# A minibinder against a pentapeptide repeat protein

The target is a pentapeptide repeat-containing protein from Actinomycetota.

Target sequence: MRSYKLLAVTAAGLLALSGCATAGSDTPNAQEGSVVNGCKIQPNTDCKGAKLAGADLHDANLSGANLEGADLTGTNLMSSNLTNANLSGAKVWYTDLQSADLTGAKTTGAEFANANLIHATCPDGSEAVNSQCPNV

Starting binder: DEEDLEDLTEEELEEFRTIMSIMAPVFERMEDEAEEKGLSDEELKEMYKKFLYHHAKFFSNKEFKMFLKLL

Co-folded model of the target and the binder:
Amino acid sequence: MRSYKLLAVTAAGLLALSGCATAGSDTPNAQEGSVVNGCKIQPNTDCKGAKLAGADLHDANLSGANLEGADLTGTNLMSSNLTNANLSGAKVWYTDLQSADLTGAKTTGAEFANANLIHATCPDGSEAVNSQCPNV
Amino acid sequence: DEEDLEDLTEEELEEFRTIMSIMAPVFERMEDEAEEKGLSDEELKEMYKKFLYHHAKFFSNKEFKMFLKLL
């Protein structure tokens, strides 16, 4: 029986270092051109079925990207450009899409559960209401 | 604080097991990234913390505390 306590134990309590590397640099979003599990983060990229769970993709330009069947569980897509992206069948669970632009995105069969859509632009071009988009 | 976690009902424990199951791919991907990039244990811990604090709004206070105790 595995618990996440066992998976994270070695990192716990080692050093209480404040002001470590995070003070001098933002955690970079996956910069344009970066590769995350075989998915190159750029416009019109083909990332069908990509495993992007928990990735930090804030501000990423994924316009026109093929994300069909991708796992976006807990992915940070805050302020990202997903215009005309194919999200068909994608798992969008606990995904942060705050202020993201989903205009023209395909969402057929996508699973939007507990996604944050505050200030997002919905696939139909409307602004999300109460963190919800029509037909998602 | 640990006593708060020991007082969890069976329903609360089941809910936490559910959210842990959902989040497993997140933690697995972060561990894979840390190995690929040669990150230290402290750097991996910071990745977990940044994720958890960014996503704090998705979790109950008890779930958040339990995630932090796993670090």

All structures and binding outcomes here come from prediction rather than measurement.

## Helix 3 and the surrounding scaffold

The first variant is F27L/K50P/K57E. In the starting binder, which serves as the baseline, Phe27 has no steady target contact, Lys50 grazes the target's Thr27, and Lys57 forms a salt bridge with its Asp96. If tested, this variant is expected to fall far behind the baseline. No reliable pose emerges. Glu57 would face a like charge and proline could disrupt helix 3, though neither effect is isolated.

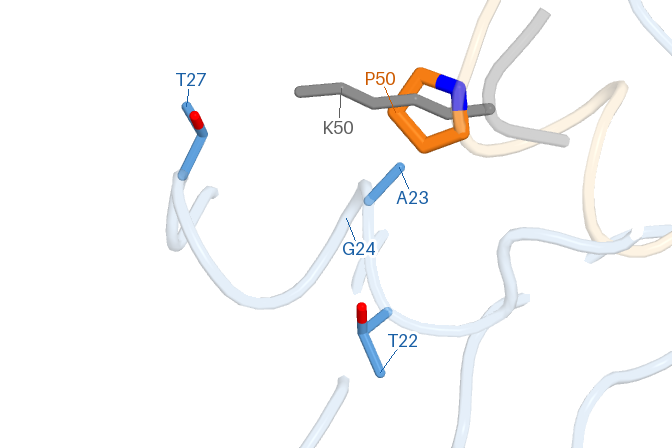
K50P near the target's Thr22, Ala23, Gly24 and Thr27, with the old side chain gray, the new one orange and target residues blue. The close-ups each come from a single predicted structure, whose polar contacts are dashed; the description keeps to bonds found in a majority of the models.

F27L/Y48D/F58Y changes two binder residues without steady contacts, along with Phe58, which rests against the target's Tyr94, Asp96, Asn114 and Asn116. Against the baseline, it loses heavily on predicted affinity, and its placement is uncertain. The added hydroxyl may crowd the site around position 58, or removing two aromatic rings may weaken the binder's fold.

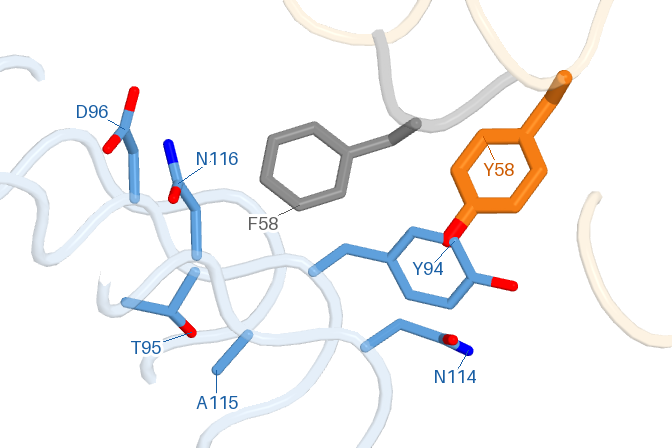
F58Y laid onto the baseline pose, beside the target's Tyr94, Asp96, Asn114 and Asn116.

E14K reverses the charge of a helix 2 residue with no lasting hold on the target. The computed binding call is essentially no change. The pose shifts, but Lys14 also finds no partner, which probably explains the tolerance. The baseline stands.

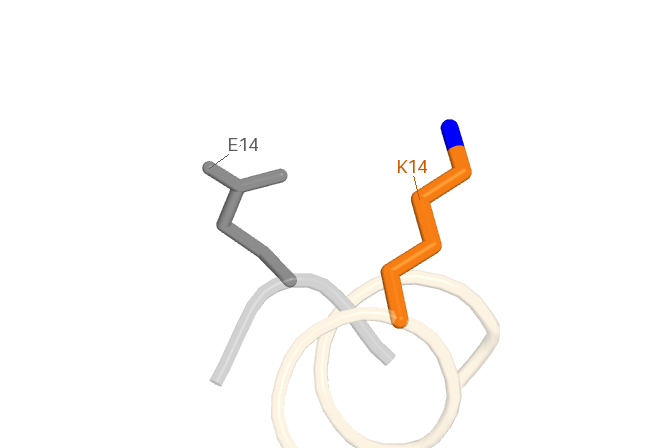
E14K, with no target residue close enough to draw.

In E42V/F51M/L70M, the binder's Glu42 has no steady contact, Phe51 lies against the target's Gly54 and Gly74, and Leu70 brushes its Lys5. Set beside the baseline, the variant is predicted to be far worse, with no dependable pose. Glycines leave backbone exposed for a flat ring to cover, and flexible methionine may do this poorly, but the other substitutions could share the blame.

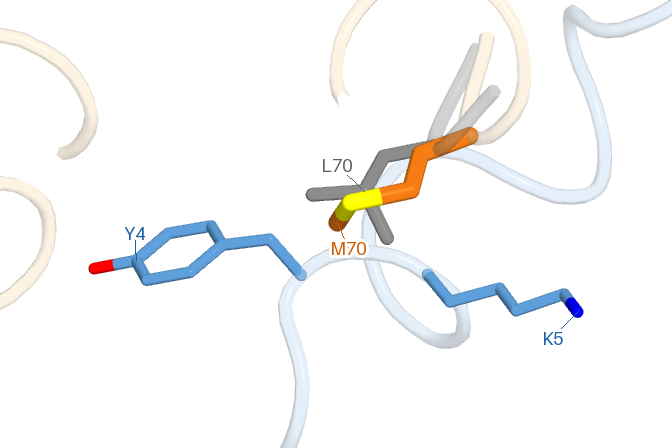
L70M laid onto the baseline pose, near the target's Tyr4 and Lys5.

## The polar patch at Asn76 and the edge of helix 4

H54S replaces the binder's His54, which lies against the target's Asn76 and hydrogen-bonds to both Asn76 and Asp96. According to the prediction, it makes the binder worse at holding the target. The pose moves and Ser54 keeps no steady contact, apparently being too short to reach these partners.

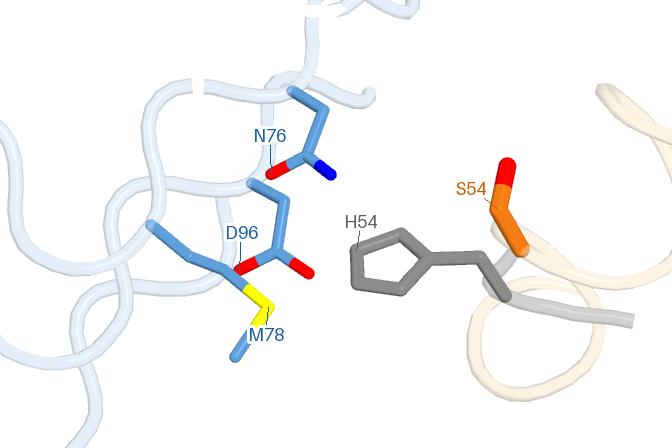
H54S with the target's Asn76, Met78 and Asp96.

R29N/H54R/L70A alters the same histidine, the lightly engaged Leu70, and Arg29, which lies along the target's Leu52, Ala53 and Ala55 and hydrogen-bonds to the Ala53 backbone. Predicted binding after these substitutions is better than that of the baseline, and all three are carried forward. In a shifted pose, Asn29 keeps the backbone bond and Ala70 skims the target's Leu7. Arg54 lies against the target's Asn76 and Asp56, forming a salt bridge with the latter. That charge pair is a plausible source of the gain, although no substitution is tested alone.

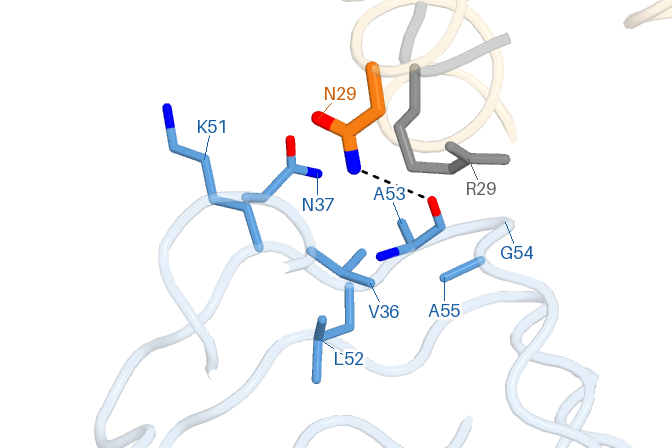
R29N beside the target's Lys51, Leu52, Ala53 and Ala55.

A70I enlarges the helix 4 alanine that skims the target's Leu7. If tested, it should come out behind the new baseline, by the prediction. The pose shifts and Ile70 touches Leu7 just as lightly, so the contacts do not explain the loss.

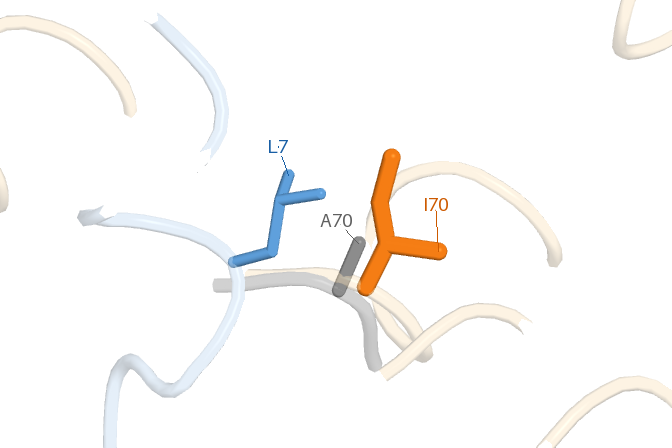
A70I near the target's Leu7, with the baseline binder laid onto the new pose.

## The surface from Gly54 to Tyr94

A24W/H55Y/K69I changes the binder's Ala24 and Lys69, neither in steady contact, and His55, which sits on the target's Gly74 and hydrogen-bonds to its backbone. Against the baseline, the variant loses by a wide margin on predicted affinity, and no trustworthy complex forms. Tyrosine may be too long to reproduce the histidine's bond, while a bulky Trp24 could disturb helix packing.

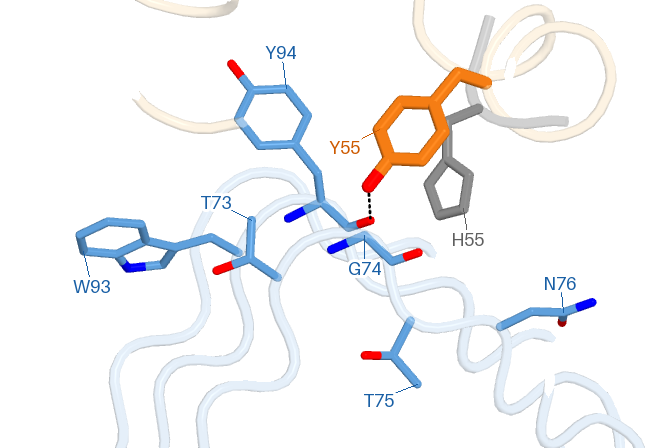
H55Y with the target's Thr73, Gly74, Asn76, Trp93 and Tyr94.

E31R reverses the charge of a helix 2 glutamate that only brushes the target's Ser3. The computed binding call is a gain, and this variant becomes the baseline. Arg31 has no steady contact itself, but the pose shifts and the binder's His55 adds a hydrogen bond to the target's Tyr94 backbone. The benefit seems indirect, perhaps arising from seating or overall charge.

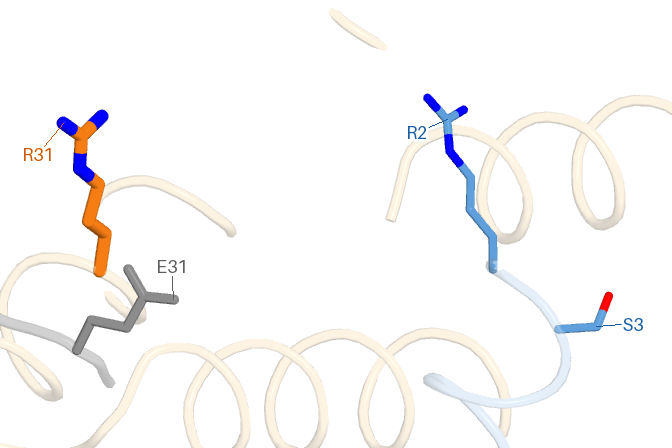
E31R near the target's Arg2 and Ser3.

R17D/E35K/R54H changes the binder's unengaged Arg17 and Glu35 together with Arg54, which now hydrogen-bonds to the target's Gly54 backbone besides contacting Asp56 and Asn76. Compared with the baseline, the variant is modelled as worse. Asp17 and Lys35 find no partners, while His54 lies against the target's Asn76 and Met78 and bonds to Asp96. The pose shifts, and His55 loses its bond to Tyr94. Giving up the Asp56 salt bridge is a likely cost, though not an isolated one.

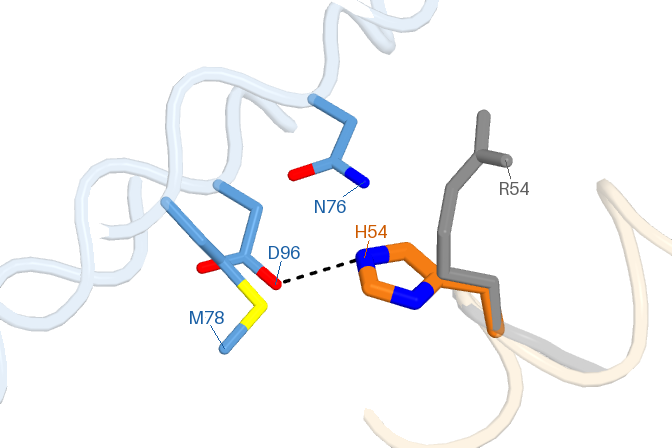
R54H with the target's Asn76, Met78 and Asp96, the baseline binder laid onto the new pose.

E35K alone changes a helix 2 glutamate with no steady target contact. According to the prediction, it leaves the binder about as good at holding the target, and it is not retained. Lys35 stays unengaged. The pose shifts and the bond from the binder's His55 to the target's Tyr94 disappears, suggesting that this bond is not decisive.

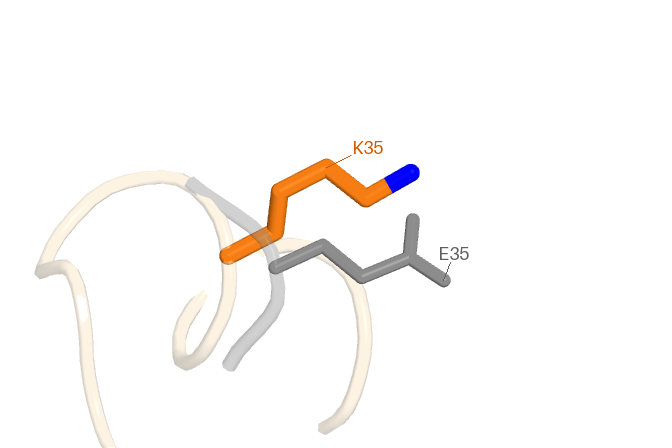
E35K, with no target residue within drawing range.

E46Q/R54L replaces the binder's unengaged Glu46 and the arginine that meets the target's Gly54, Asp56 and Asn76. Predicted binding afterward is far worse than that of the baseline. Neither new residue makes steady contact. As the pose moves, the binder's Phe51 leaves the target's Gly54 and His55 loses its bond to Tyr94. Leucine offers neither charge nor hydrogen bonds, so it is the likelier cause at this polar patch.

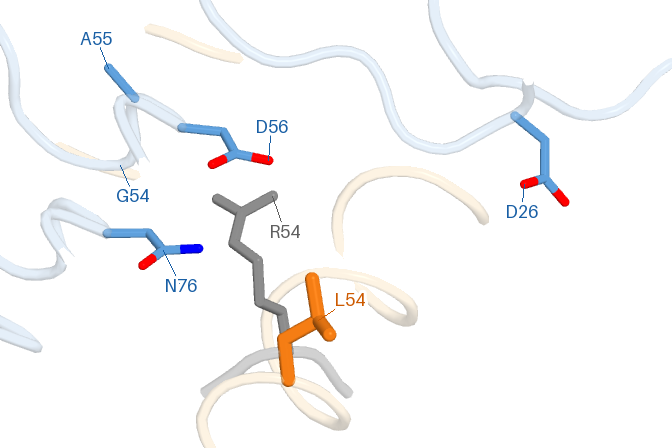
R54L with the target's Gly54, Asp56 and Asn76.

## Helix 2 along the repeat face

I19L/E35K pairs the charge reversal at the unengaged Glu35 with a change to the binder's Ile19, which rests on the target's Tyr94. If tested, it is expected to come out ahead of the baseline, and both substitutions are kept. In a shifted pose, Leu19 still rests on Tyr94 and Lys35 has no steady contact. Since E35K alone is neutral, the gain probably comes from Leu19, by itself or in combination. Leucine favors helices more than isoleucine does and may fit the ring better.

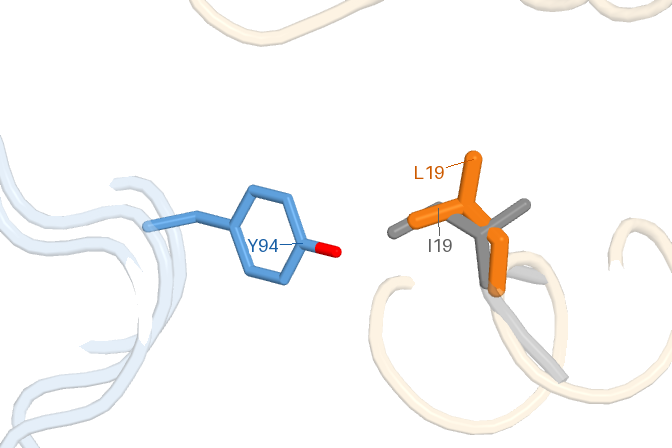
I19L against the target's Tyr94, with the previous baseline laid onto the new pose.

P25Y replaces a helix 2 proline that lightly touches the target's Ala53 and Asp71. Against the baseline, the variant loses badly on predicted affinity, with no credible pose. There may be too little room for tyrosine, or the proline may shape the helix in a way that seats its neighbors.

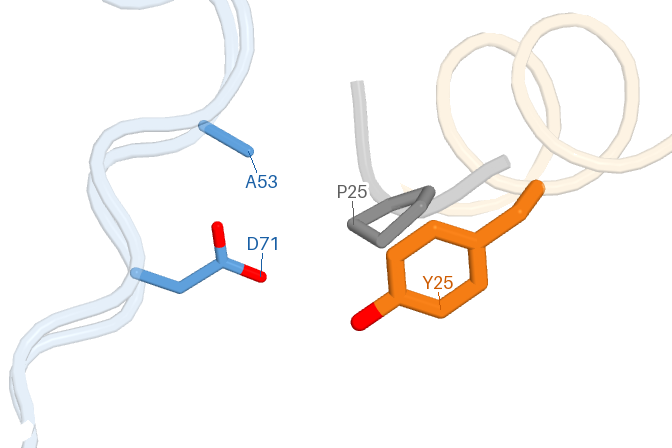
P25Y laid onto the baseline pose, near the target's Ala53 and Asp71.

L5F/Y48I changes residues in binder helices 1 and 3 that have no steady target contact. The computed binding call is about even, and the baseline stands. The pose shifts, with Phe5 brushing the target's Tyr4, Ile48 brushing its Leu14, and the binder's Phe27 settling against Leu14. These added contacts near the target's N-terminus seem to be worth little.

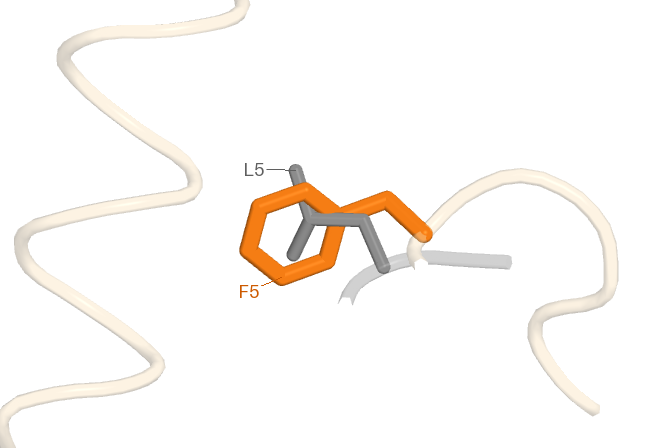
L5F, with the baseline binder laid onto the new pose and no target residue close enough to draw.

## The glycine patch and its neighbors

F51W enlarges the binder ring covering the target's Gly54 and Gly74. Set beside the baseline, it is predicted to be roughly equivalent, and it is not adopted. Trp51 still covers Gly54 and hydrogen-bonds to the Gly74 backbone, while the pose shifts and the binder's His55 loses its bond to Tyr94. Either flat ring appears to suit this surface.

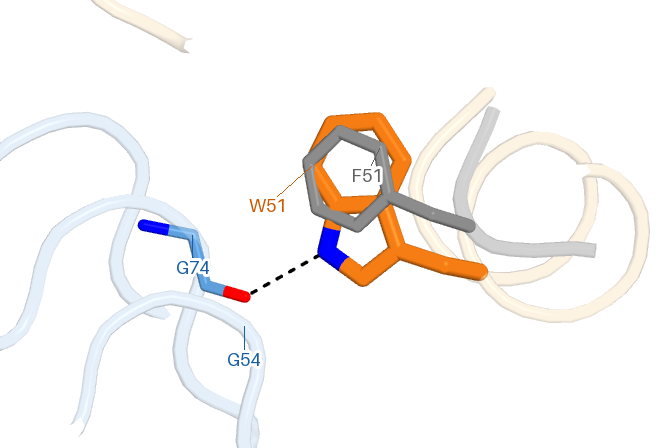
F51W over the target's Gly54 and Gly74.

R54H/H55N changes the binder's Arg54, partner of the target's Gly54, Asp56 and Asn76, and His55, which sits on Gly74 and bonds to the Gly74 and Tyr94 backbones. According to the prediction, it makes the binder much worse at holding the target. In a different pose, His54 contacts and hydrogen-bonds to Asn76, while Asn55 only grazes Gly74 and Tyr94. Losing the salt bridge and the backbone bonds together probably unseats helix 3.

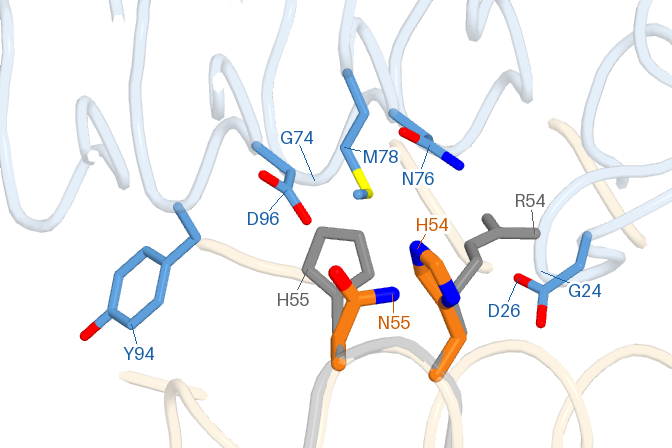
R54H/H55N with the target's Gly74, Asn76, Tyr94 and Asp96, the baseline binder laid onto the new pose.

In N29Y/K50V/F51M, the binder's Asn29 hydrogen-bonds to the backbone of the target's Lys51 and Ala53, Lys50 has no steady contact, and Phe51 covers the two glycines. Predicted binding after these substitutions is far worse than that of the baseline, and no convincing pose is found. Tyrosine may not reproduce the asparagine's bonds, and methionine again removes the flat ring, but their effects cannot be separated.

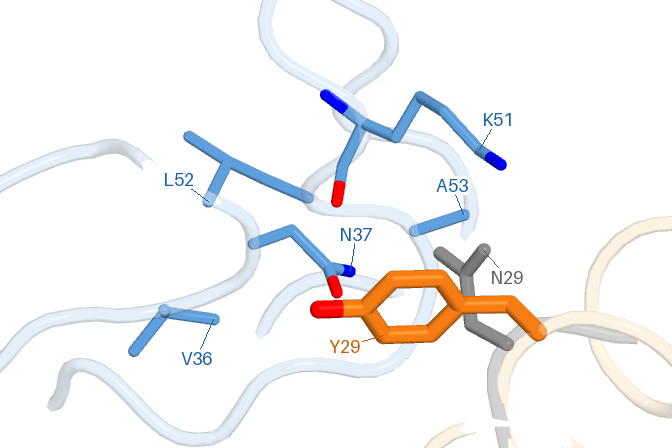
N29Y laid onto the baseline pose, beside the target's Asn37, Lys51, Leu52 and Ala53.

## What the target wants from a binder

The best design carries I19L/R29N/E31R/E35K/H54R/L70A. It is predicted to bind far better than the starting binder, with a confidently modelled interface.

Final binder: DEEDLEDLTEEELEEFRTLMSIMAPVFENMRDEAKEKGLSDEELKEMYKKFLYRHAKFFSNKEFKMFLKAL

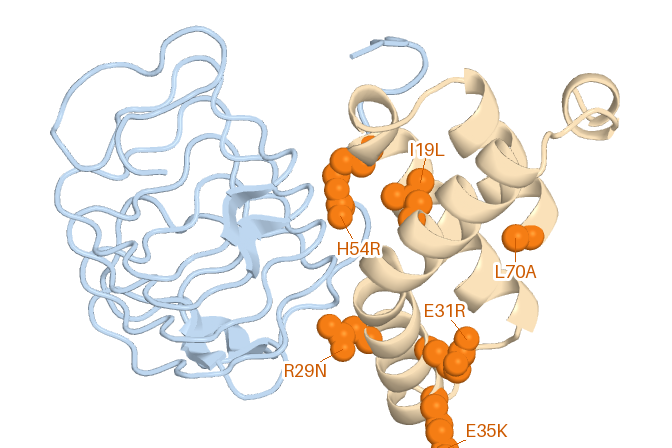
The final complex, with the target pale blue, the binder pale orange and side chains that differ from the start as orange spheres.

The predictions favor a nonpolar cluster around the target's Tyr94, supplied by the binder's Leu19, Ile22, Met23, Phe58 and Phe59, with Ile22 also reaching the target's Trp93. The binder's Val26 covers the target's Ala53, Gly54 and Thr73, and a flat ring at binder position 51, phenylalanine or tryptophan, suits the glycine patch.

Polar contacts flank this packing. The binder's Asn29 and His55 hydrogen-bond to exposed target backbone, while Arg54 and Lys57 pair with the target's Asp56 and Asp96, respectively. At position 54, the predictions favor a long, positively charged side chain. Away from the main contacts, they prefer arginine to glutamate at 31 and alanine to isoleucine at 70, and they tolerate charge reversal at 14 and 35.

The clearest things to avoid are tyrosine in place of Pro25 and a short or nonpolar residue at 54. Variants with proline at 50, methionine at 51, glutamate at 57, tyrosine at 29, 55 or 58, or asparagine at 55 also fare very poorly in the predictions, but each appears only alongside other substitutions, so those warnings are less certain.